The binder covers a surface of a J domain-containing protein from unclassified Acidobacteriota where a helix rich in nonpolar side chains meets strands and a proline-bearing loop. Every structure here is computed, and every outcome is an assessment of the modelled interface rather than a measurement.

Target: MDYYELLRIDSTATFDEIHRAYRSLAMQYHPDRNATPEAASMMSSINEAYSVLGEPSRRRLYDQQHRATQPFDVAGSILRAAYDTLLKQGWIVTENDEAHMILEHSRRAVRVSYIKRLDNALLKQIGKQFAGFSVVLAVEIELPINFSFNVAIIDLVHSRYYGPPFPDEMYRALFAPFMSP

Starting minibinder: MSSEEADARLRIGESMVKHHLMAGSNADEMVEMLKGFYEENREKLSPESKRAYERFMKYVERALS

Structure prediction before any mutation:
């Protein structure tokens, strides 16, 4: 069941409609009105749906995941799982469009970027634009790649890591998304 | 999670661990996380992925000894 179905709204719903649907369902399943295990489970589910659909950047990622074609289905699933894990860990989305999405952690000087098509010009730009460490999740990589000391790449199609090792303090935040259930 | 996704995630994790070991970085915690993922998802993993994991863990043991 996708998040739109869970909130009983159309995928083209406005943010006002999403908000109103969430409030209506939260009222219906609130523990004060419904103390059953089923209501608690439903409340948890609608909170999760709203945490995604009620925020523009997270909604765009969610919608992109639902419209992915079959050739990138596994890569899209891995990307979605990694981002869900990072968001739960307190990472925030700072940029999101069809070709480019960035997550940052306020206390770690680390950026995680999704880039659909990666080349050397863009890789160099990433390394220059952010003084901290960047991990780039990519689907299409134009070789050869000229690596930067502060940019690592995960090839989602070929399941490979390139570039420098993670800073020690960041490895759990960057490794855990791929190793979470 | 599908068997294909589990296989792909295992390969990504192995690549990350190998890369850190080759760079001389401490990979102990990553190795423990990789082992946890393997055990939790064993039934979803392909026979090929299981054999590759076993070979990879022998490599890891030699690299850490």
């Amino acid at each position: 069941m996708d998040y739109y179905e869970l909130l009983r709204i159309d995928s083209t719903a406005t943010f006002d409609e999403i908000h109103r649907a969430y409030r209506s369902l939260a009222m219906q399943y609130h523990p004060d009105r419904n103390a059953t295990p089923e209501a608690a489970s439903m409340m948890s589910s609608i909170n999760e749906a709203y945490s995604v659909l009620g925020e523009p950047s997270r909604r765009r990622l969610y919608d992109q995941q639902h419209r992915a074609t079959q050739p990138f289905d596994v890569a899209g699933s891995i990307l979605r799982a990694a981002y869900d894990t990072l968001l739960k860990q307190g990472w925030i989305v700072t940029e999101n469009d069809e070709a480019h999405m960035i997550l940052e952690h306020s206390r770690r000087a680390v950026r995680v970027s999704y880039i659909k098509r990666l080349d050397n010009a863009l890789l160099k730009q990433i390394g220059k634009q952010f003084a901290g460490f960047s991990v780039v999740l990519a689907v299409e990589i134009e070789l050869p790649i000229n690596f930067s000391f502060n940019v690592a790449i995960i090839d989602l199609v070929h399941s490979r890591y390139y570039g420098p090792p993670f800073p020690d303090e960041m490895y759990r935040a960057l490794f855990a998304p791929f190793m979470s259930p | 999670m599908s068997s294909e996704e589990a296989d792909a995630r295992l390969r990504i994790g192995e690549s990350m661990v190998k890369h850190h070991l080759m760079a001389g970085s401490n990979a102990d915690e990553m190795v423990e996380m990789l082992k946890g993922f393997y055990e939790e998802n064993r039934e979803k993993l392909s026979p090929e992925s299981k054999r590759a994991y076993e070979r990879f863990m022998k490599y890891v043991e030699r690299a850490l000894s």

Each trial makes replacements in the template, the best binder so far, and is compared with it. Replaced residues belong to the binder, and the partners they touch belong to the target.

## Trial 1

What does Met16Ile + Met30Tyr do? Met16 lies against target Tyr161, Phe166, Phe175 and Phe178, and Met30 against Tyr171 and Phe175.

Result: The variant ranks about level, so the template stays. Ile16 loses Phe166, while Tyr30 adds a hydrogen bond to the Arg172 backbone, perhaps offsetting the loss.

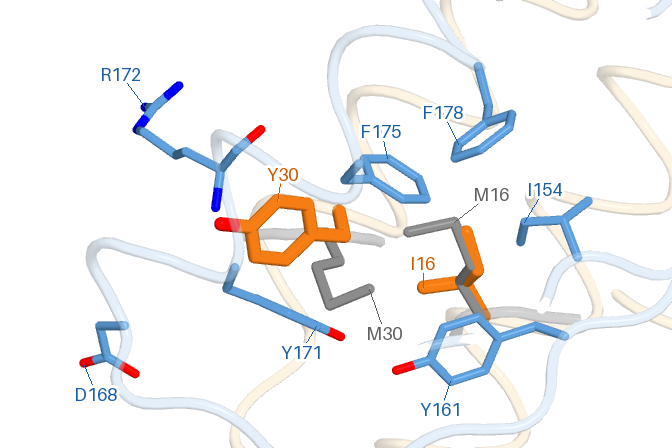
Met16Ile + Met30Tyr, old side chains gray and new orange, with target Tyr161, Arg172 and Phe175 in blue. These views use one predicted model apiece and draw its polar contacts as dashes; the text counts only contacts that most of the models share.

## Trial 2

How does Asn26Pro + Met33Leu + Glu40Arg fare? Only Met33 has steady partners, target Phe175 and Ala176.

Result: It is predicted to boost binding greatly and becomes the template. Pro26 meets Tyr171, Leu33 adds Met179, and Arg40 hydrogen-bonds to the backbone of Met179 and Pro181. Arginine can donate to backbone carbonyls as glutamate cannot, though any of the three may contribute.

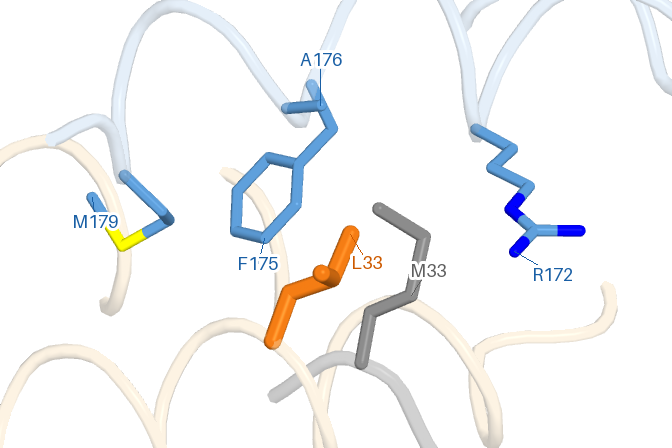
Met33Leu beside target Phe175, Ala176 and Met179.

## Trial 3

What follows from Arg9Ala + Leu33Ile + Leu34Lys? Arg9, in the first helix, touches target Ile78 and hydrogen-bonds to Ser77 and the backbone of Pro177, Phe178 and Ser180. Both leucines, in the second helix, touch Met179.

Result: The design ranks far worse and cannot be placed reliably. Likely causes are the missing arginine bonds and a charge beside nonpolar Met179.

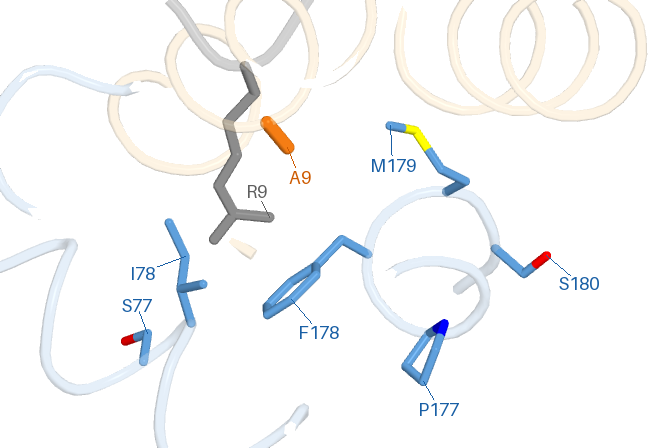
Arg9Ala with target Ser77, Pro177 and Ser180.

## Trial 4

What about Met1Phe + Glu4His + Glu5Arg? Met1 touches target Pro181, Glu4 grazes Thr69, and Glu5 hydrogen-bonds to Ser77.

Result: This comes out far behind in the prediction. The binder shifts, none of the new residues finds a steady partner, and binder Arg9 loses Ser77, Ile78 and Pro177. The original tip may help hold that arginine in position.

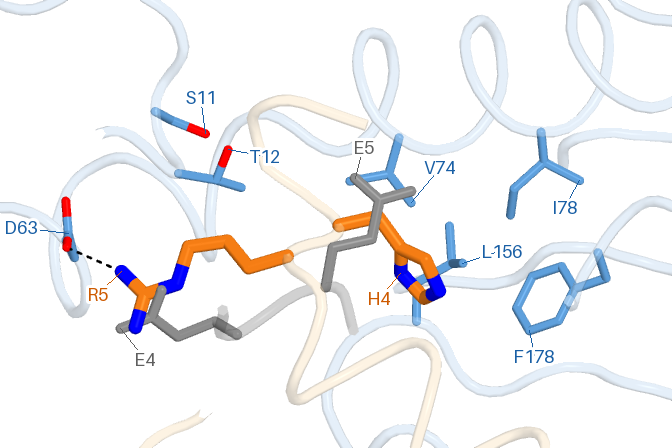
Glu4His + Glu5Arg with target Val74, Ile78 and Phe178.

## Trial 5

What happens with Arg9Asn + Arg40Gln? Both arginines hydrogen-bond to backbone at the target's C-terminal end.

Result: Predicted binding diminishes sharply, with no dependable placement. The amides can still donate hydrogen bonds but may lack the necessary reach or charge.

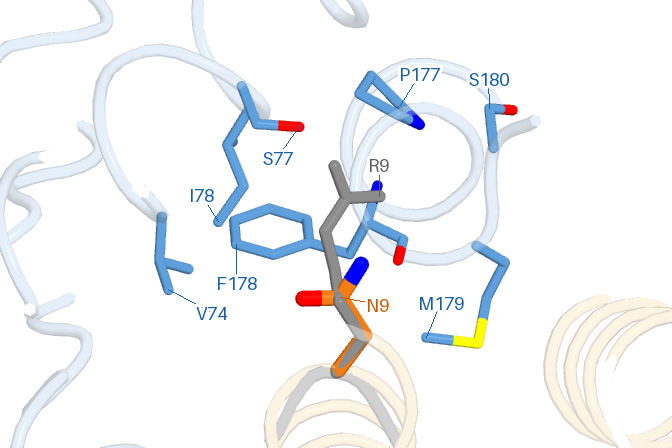
Arg9Asn overlaid on the template's pose, with target Ser77, Phe178 and Ser180.

## Trial 6

Where does Met30Tyr + Arg40Glu land? Met30 rests on target Tyr171 and Phe175, and Arg40 bonds to the Met179 and Pro181 backbone.

Result: It ranks far worse, its position uncertain. Tyr30 is tolerated in trial 1, in a different setting, so suspicion falls on the charge reversal near the target's carbonyls.

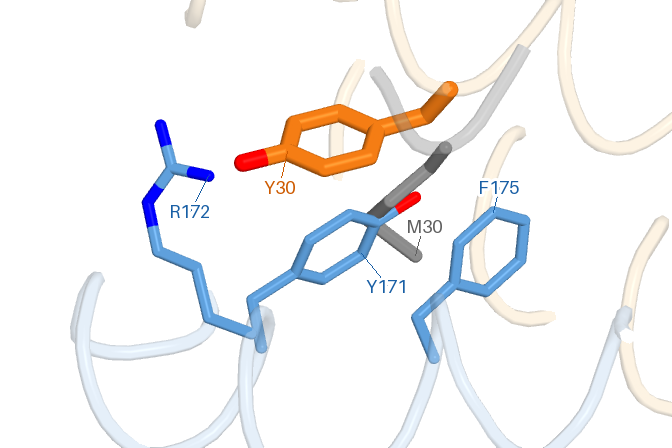
Met30Tyr beside target Tyr171, Arg172 and Phe175.

## Trial 7

How does Arg9Val + Pro26Val + Glu29Ser compare? Arg9 holds its hydrogen-bond network, Pro26 touches target Tyr171, and Glu29 forms a salt bridge with Arg172.

Result: The prediction puts it far behind, without a settled arrangement. Removing polar links at both ends of the interface is a plausible cause.

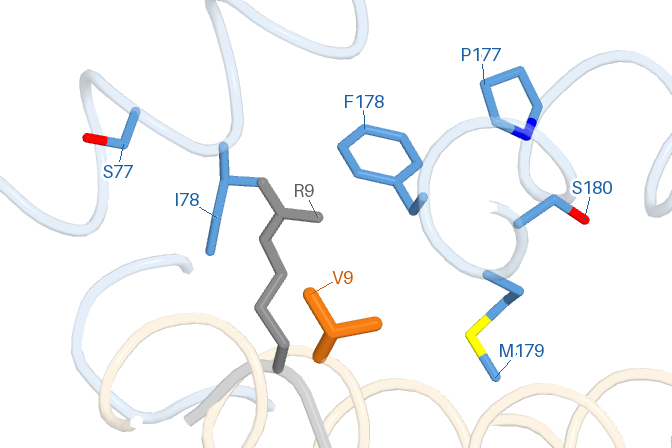
Arg9Val with target Ser77, Ile78 and Phe178.

## Trial 8

What comes of Arg9Trp + Ser25Tyr? Arg9 links target Ser77 to the C-terminal backbone, while Ser25, in a binder loop, brushes Pro165.

Result: The pair ranks worse. In a shifted pose, Trp9 lies against Ala82, Leu137, Ile154 and Phe178, and Tyr25 against Pro165. The added packing apparently cannot repay the lost hydrogen bonds.

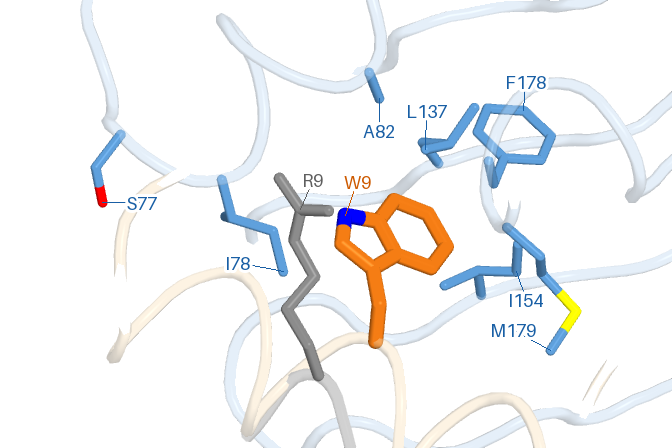
Arg9Trp among target Ala82, Leu137, Ile154 and Phe178.

## Trial 9

What does Ile12Gln + Pro26Trp + Glu29Phe change? Ile12 sits against target Ile154, Ser159 and Phe178, Pro26 meets Tyr171, and Glu29 pairs with Arg172.

Result: Binding is predicted to diminish greatly, and no clear pose emerges. A polar group in a greasy patch, added bulk and the lost salt bridge could each matter.

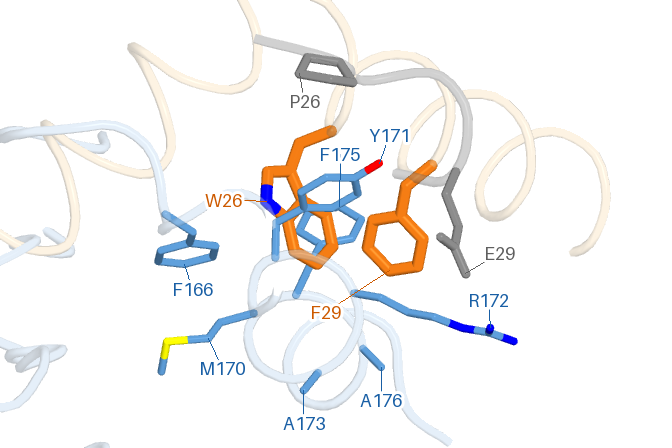
Pro26Trp + Glu29Phe overlaid on the template's pose, with target Tyr171 and Arg172.

## Trial 10

How does Gly13Arg + Ser15Lys turn out? Gly13 lightly contacts target Phe175 and Met179; Ser15 touches Arg160 and bonds to the Tyr161 backbone.

Result: It ranks far worse, with no trustworthy pose. Arginine probably lacks room at position 13, and Lys15 may repel target Arg160.

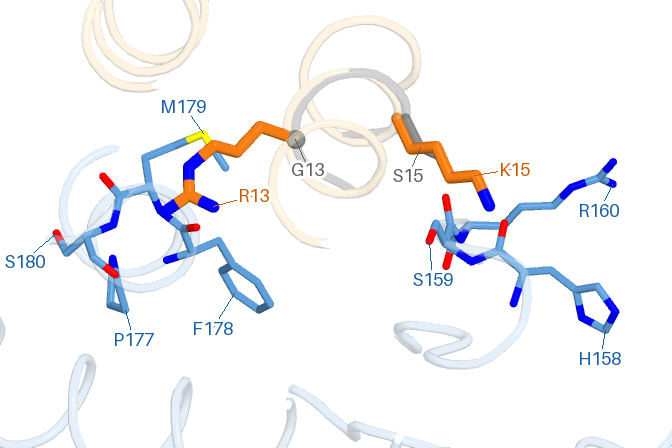
Gly13Arg + Ser15Lys overlaid on the template's pose, with target Arg160 and Met179.

## Trial 11

What is the effect of Arg9Leu + His19Val? Arg9 bonds to the target's tail, and His19 touches Tyr161 and bonds to the Gly163 backbone.

Result: The variant falls far behind in the prediction and docks unreliably. Neither new side chain can hydrogen-bond, which may explain it.

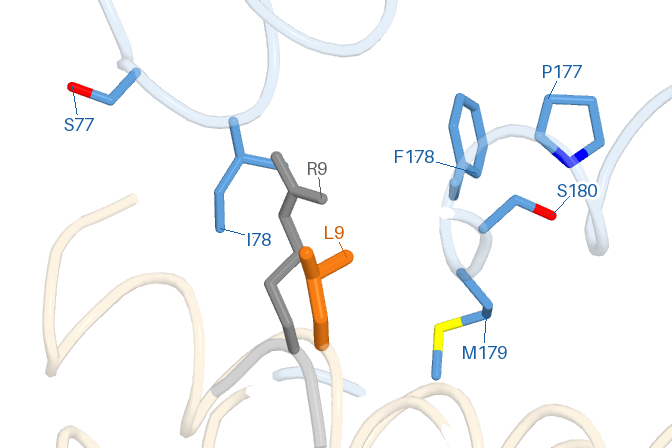
Arg9Leu with target Ser77, Pro177 and Phe178.

## Trial 12

And Arg9Val + Ser15Tyr? Both original residues bond to target backbone, Arg9 at the tail and Ser15 at strand residue Tyr161.

Result: Modelled binding diminishes steeply, leaving the pose unresolved. Valine cannot make arginine's bonds, and tyrosine may crowd the strand.

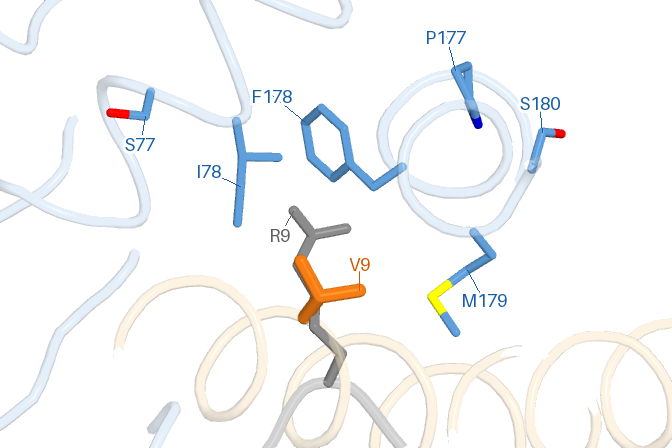
Arg9Val near target Ser77, Phe178 and Ser180.

## Trial 13

How does Arg9Ile + His20Ile + Phe37Ile perform? Arg9 bonds to the target's tail and Phe37 touches Met179. His20 contacts Tyr161, Pro165 and Phe166, bonding to the last one's backbone.

Result: It ranks far worse and has no convincing placement. Isoleucine presumably substitutes poorly for two hydrogen-bonding groups and an aromatic ring.

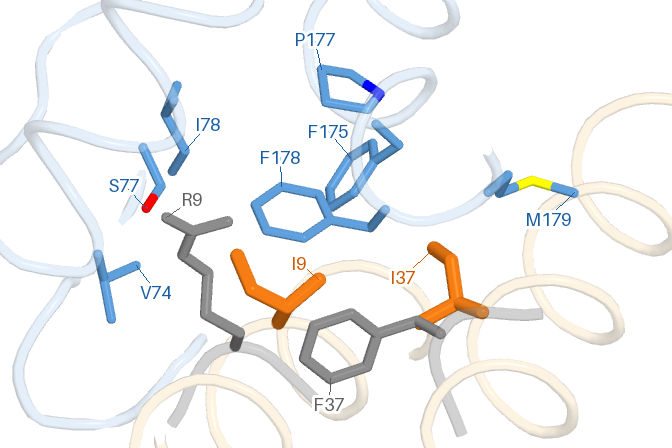
Arg9Ile + Phe37Ile with target Ser77, Phe178 and Met179.

## Trial 14

What does Glu4Tyr + Glu5Leu + Ala23Val bring? Glu4 skims target Thr69, Glu5 bonds to Ser77, and Ala23 touches Pro165.

Result: It comes out behind in the prediction. Tyr4 meets Gln70 and bonds to Asp73, Leu5 touches Asp73, Val74 and Ser77, and Val23 keeps Pro165. Losing the Ser77 bond, plus some packing by binder Arg9, His20 and Pro26, may outweigh these gains.

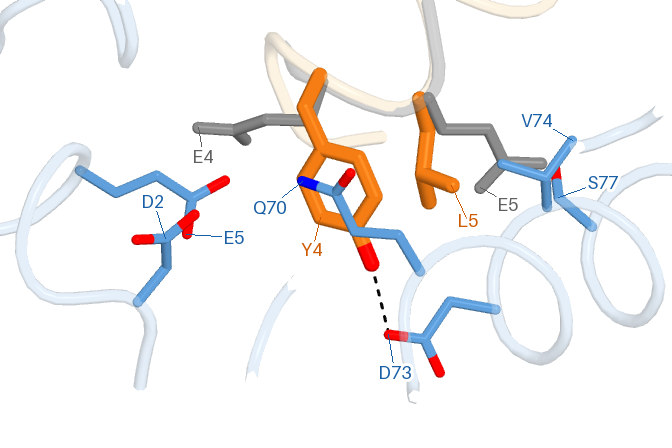
Glu4Tyr + Glu5Leu, with the old binder overlaid on the new pose, near target Gln70, Asp73 and Ser77.

## Trial 15

Where does Glu4Ala + His20Thr stand? Glu4 only grazes target Thr69, whereas His20 nestles against Tyr161, Pro165 and Phe166.

Result: The design ranks far worse. The binder moves, Ala4 has no steady partner, and Thr20 merely brushes Tyr171. Losing histidine's hold on the target loop seems the likelier cause.

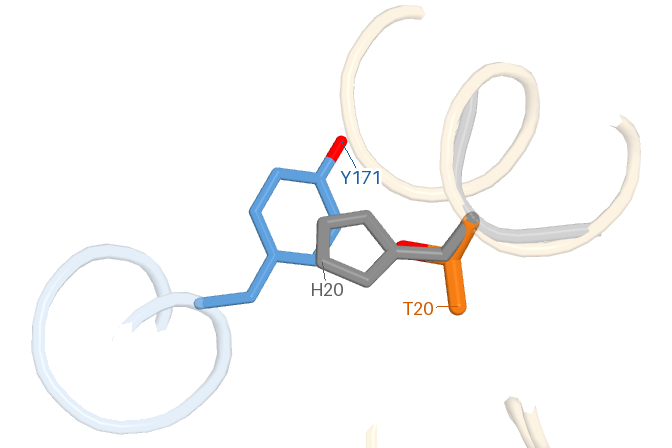
His20Thr, with the old binder overlaid on the new pose, near target Tyr171.

## Trial 16

What happens with Ala8Leu + Leu34Met? Ala8 just reaches target Ser159, and Leu34 rests on Met179.

Result: The pair comes out ahead in the prediction and becomes the template. Leu8 meets Val74, Met34 keeps Met179, and binder Pro26 trades Tyr171 for Arg172. The new nonpolar contact is a plausible reason, though neither replacement is tested alone.

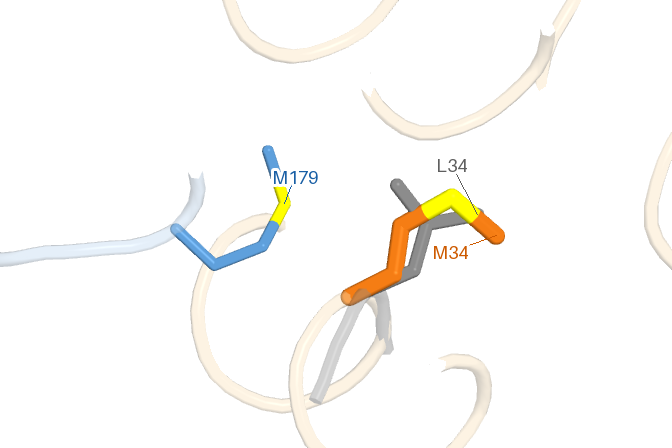
Leu34Met beside target Met179.

## Trial 17

How does Glu5Gln + Leu8Trp + Ser15Tyr fare? Glu5 and Leu8 touch target Val74, Glu5 bonds to Ser77, and Ser15 to the Tyr161 backbone.

Result: It is predicted to diminish binding greatly, with no reliable pose. The two large rings may keep the first helix from seating.

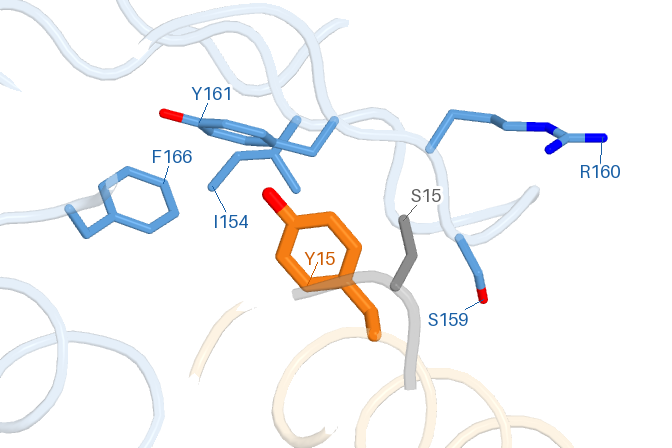
Ser15Tyr with target Ser159, Arg160 and Tyr161.

## Trial 18

What about Met16Leu + Glu29Asp? Met16 reaches target Ile154, Tyr161, Phe166, Phe175 and Phe178, while Glu29 now has no steady partner.

Result: The variant ranks far worse, its placement doubtful. Leucine may fit this pocket poorly, but isoleucine is tolerated alongside Tyr30 in trial 1, so the contacts do not fully explain the drop.

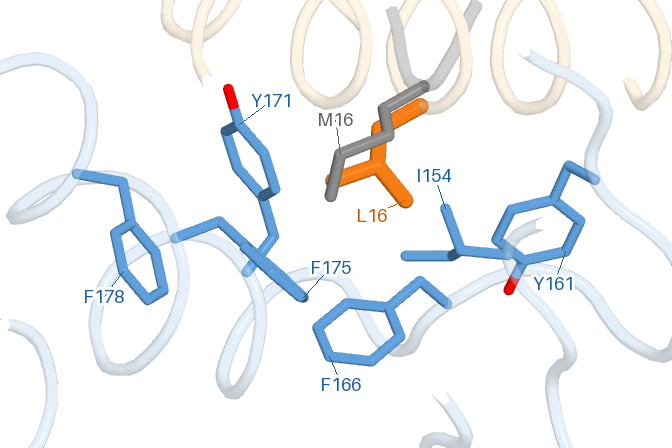
Met16Leu among target Tyr161, Phe166, Phe175 and Phe178.

## What does this target want from a binder?

The best design, from trial 16, carries Ala8Leu + Asn26Pro + Met33Leu + Leu34Met + Glu40Arg. It ranks far better than the start, and its interface is predicted with confidence.

Final minibinder: MSSEEADLRLRIGESMVKHHLMAGSPADEMVELMKGFYERNREKLSPESKRAYERFMKYVERALS

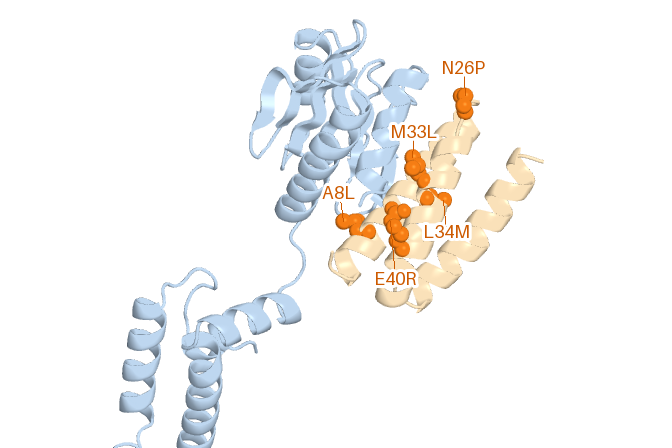
The final complex, target pale blue and binder pale orange, with side chains that differ from the start as orange spheres.

The predictions favor a nonpolar center. Binder Ile12 and flexible Met16 cover target Ile154 and the aromatic cluster, while binder Met30, Leu33, Met34 and Phe37 together cover target Phe175 and Met179. Binder Leu8 and Pro26 extend the packing at either end.

Around that center, they favor side chains that hydrogen-bond to the target's backbone: arginine at binder positions 9 and 40, small serine at 15, and histidine at 19 and 20. Binder Glu5 adds a bond to target Ser77.

Because replacements always come in groups, each position's role is an inference. The pattern argues against trading these hydrogen bonds for nonpolar bulk, enlarging binder positions 13 and 15, making position 40 acidic, or putting polar or charged groups at 12 and 34.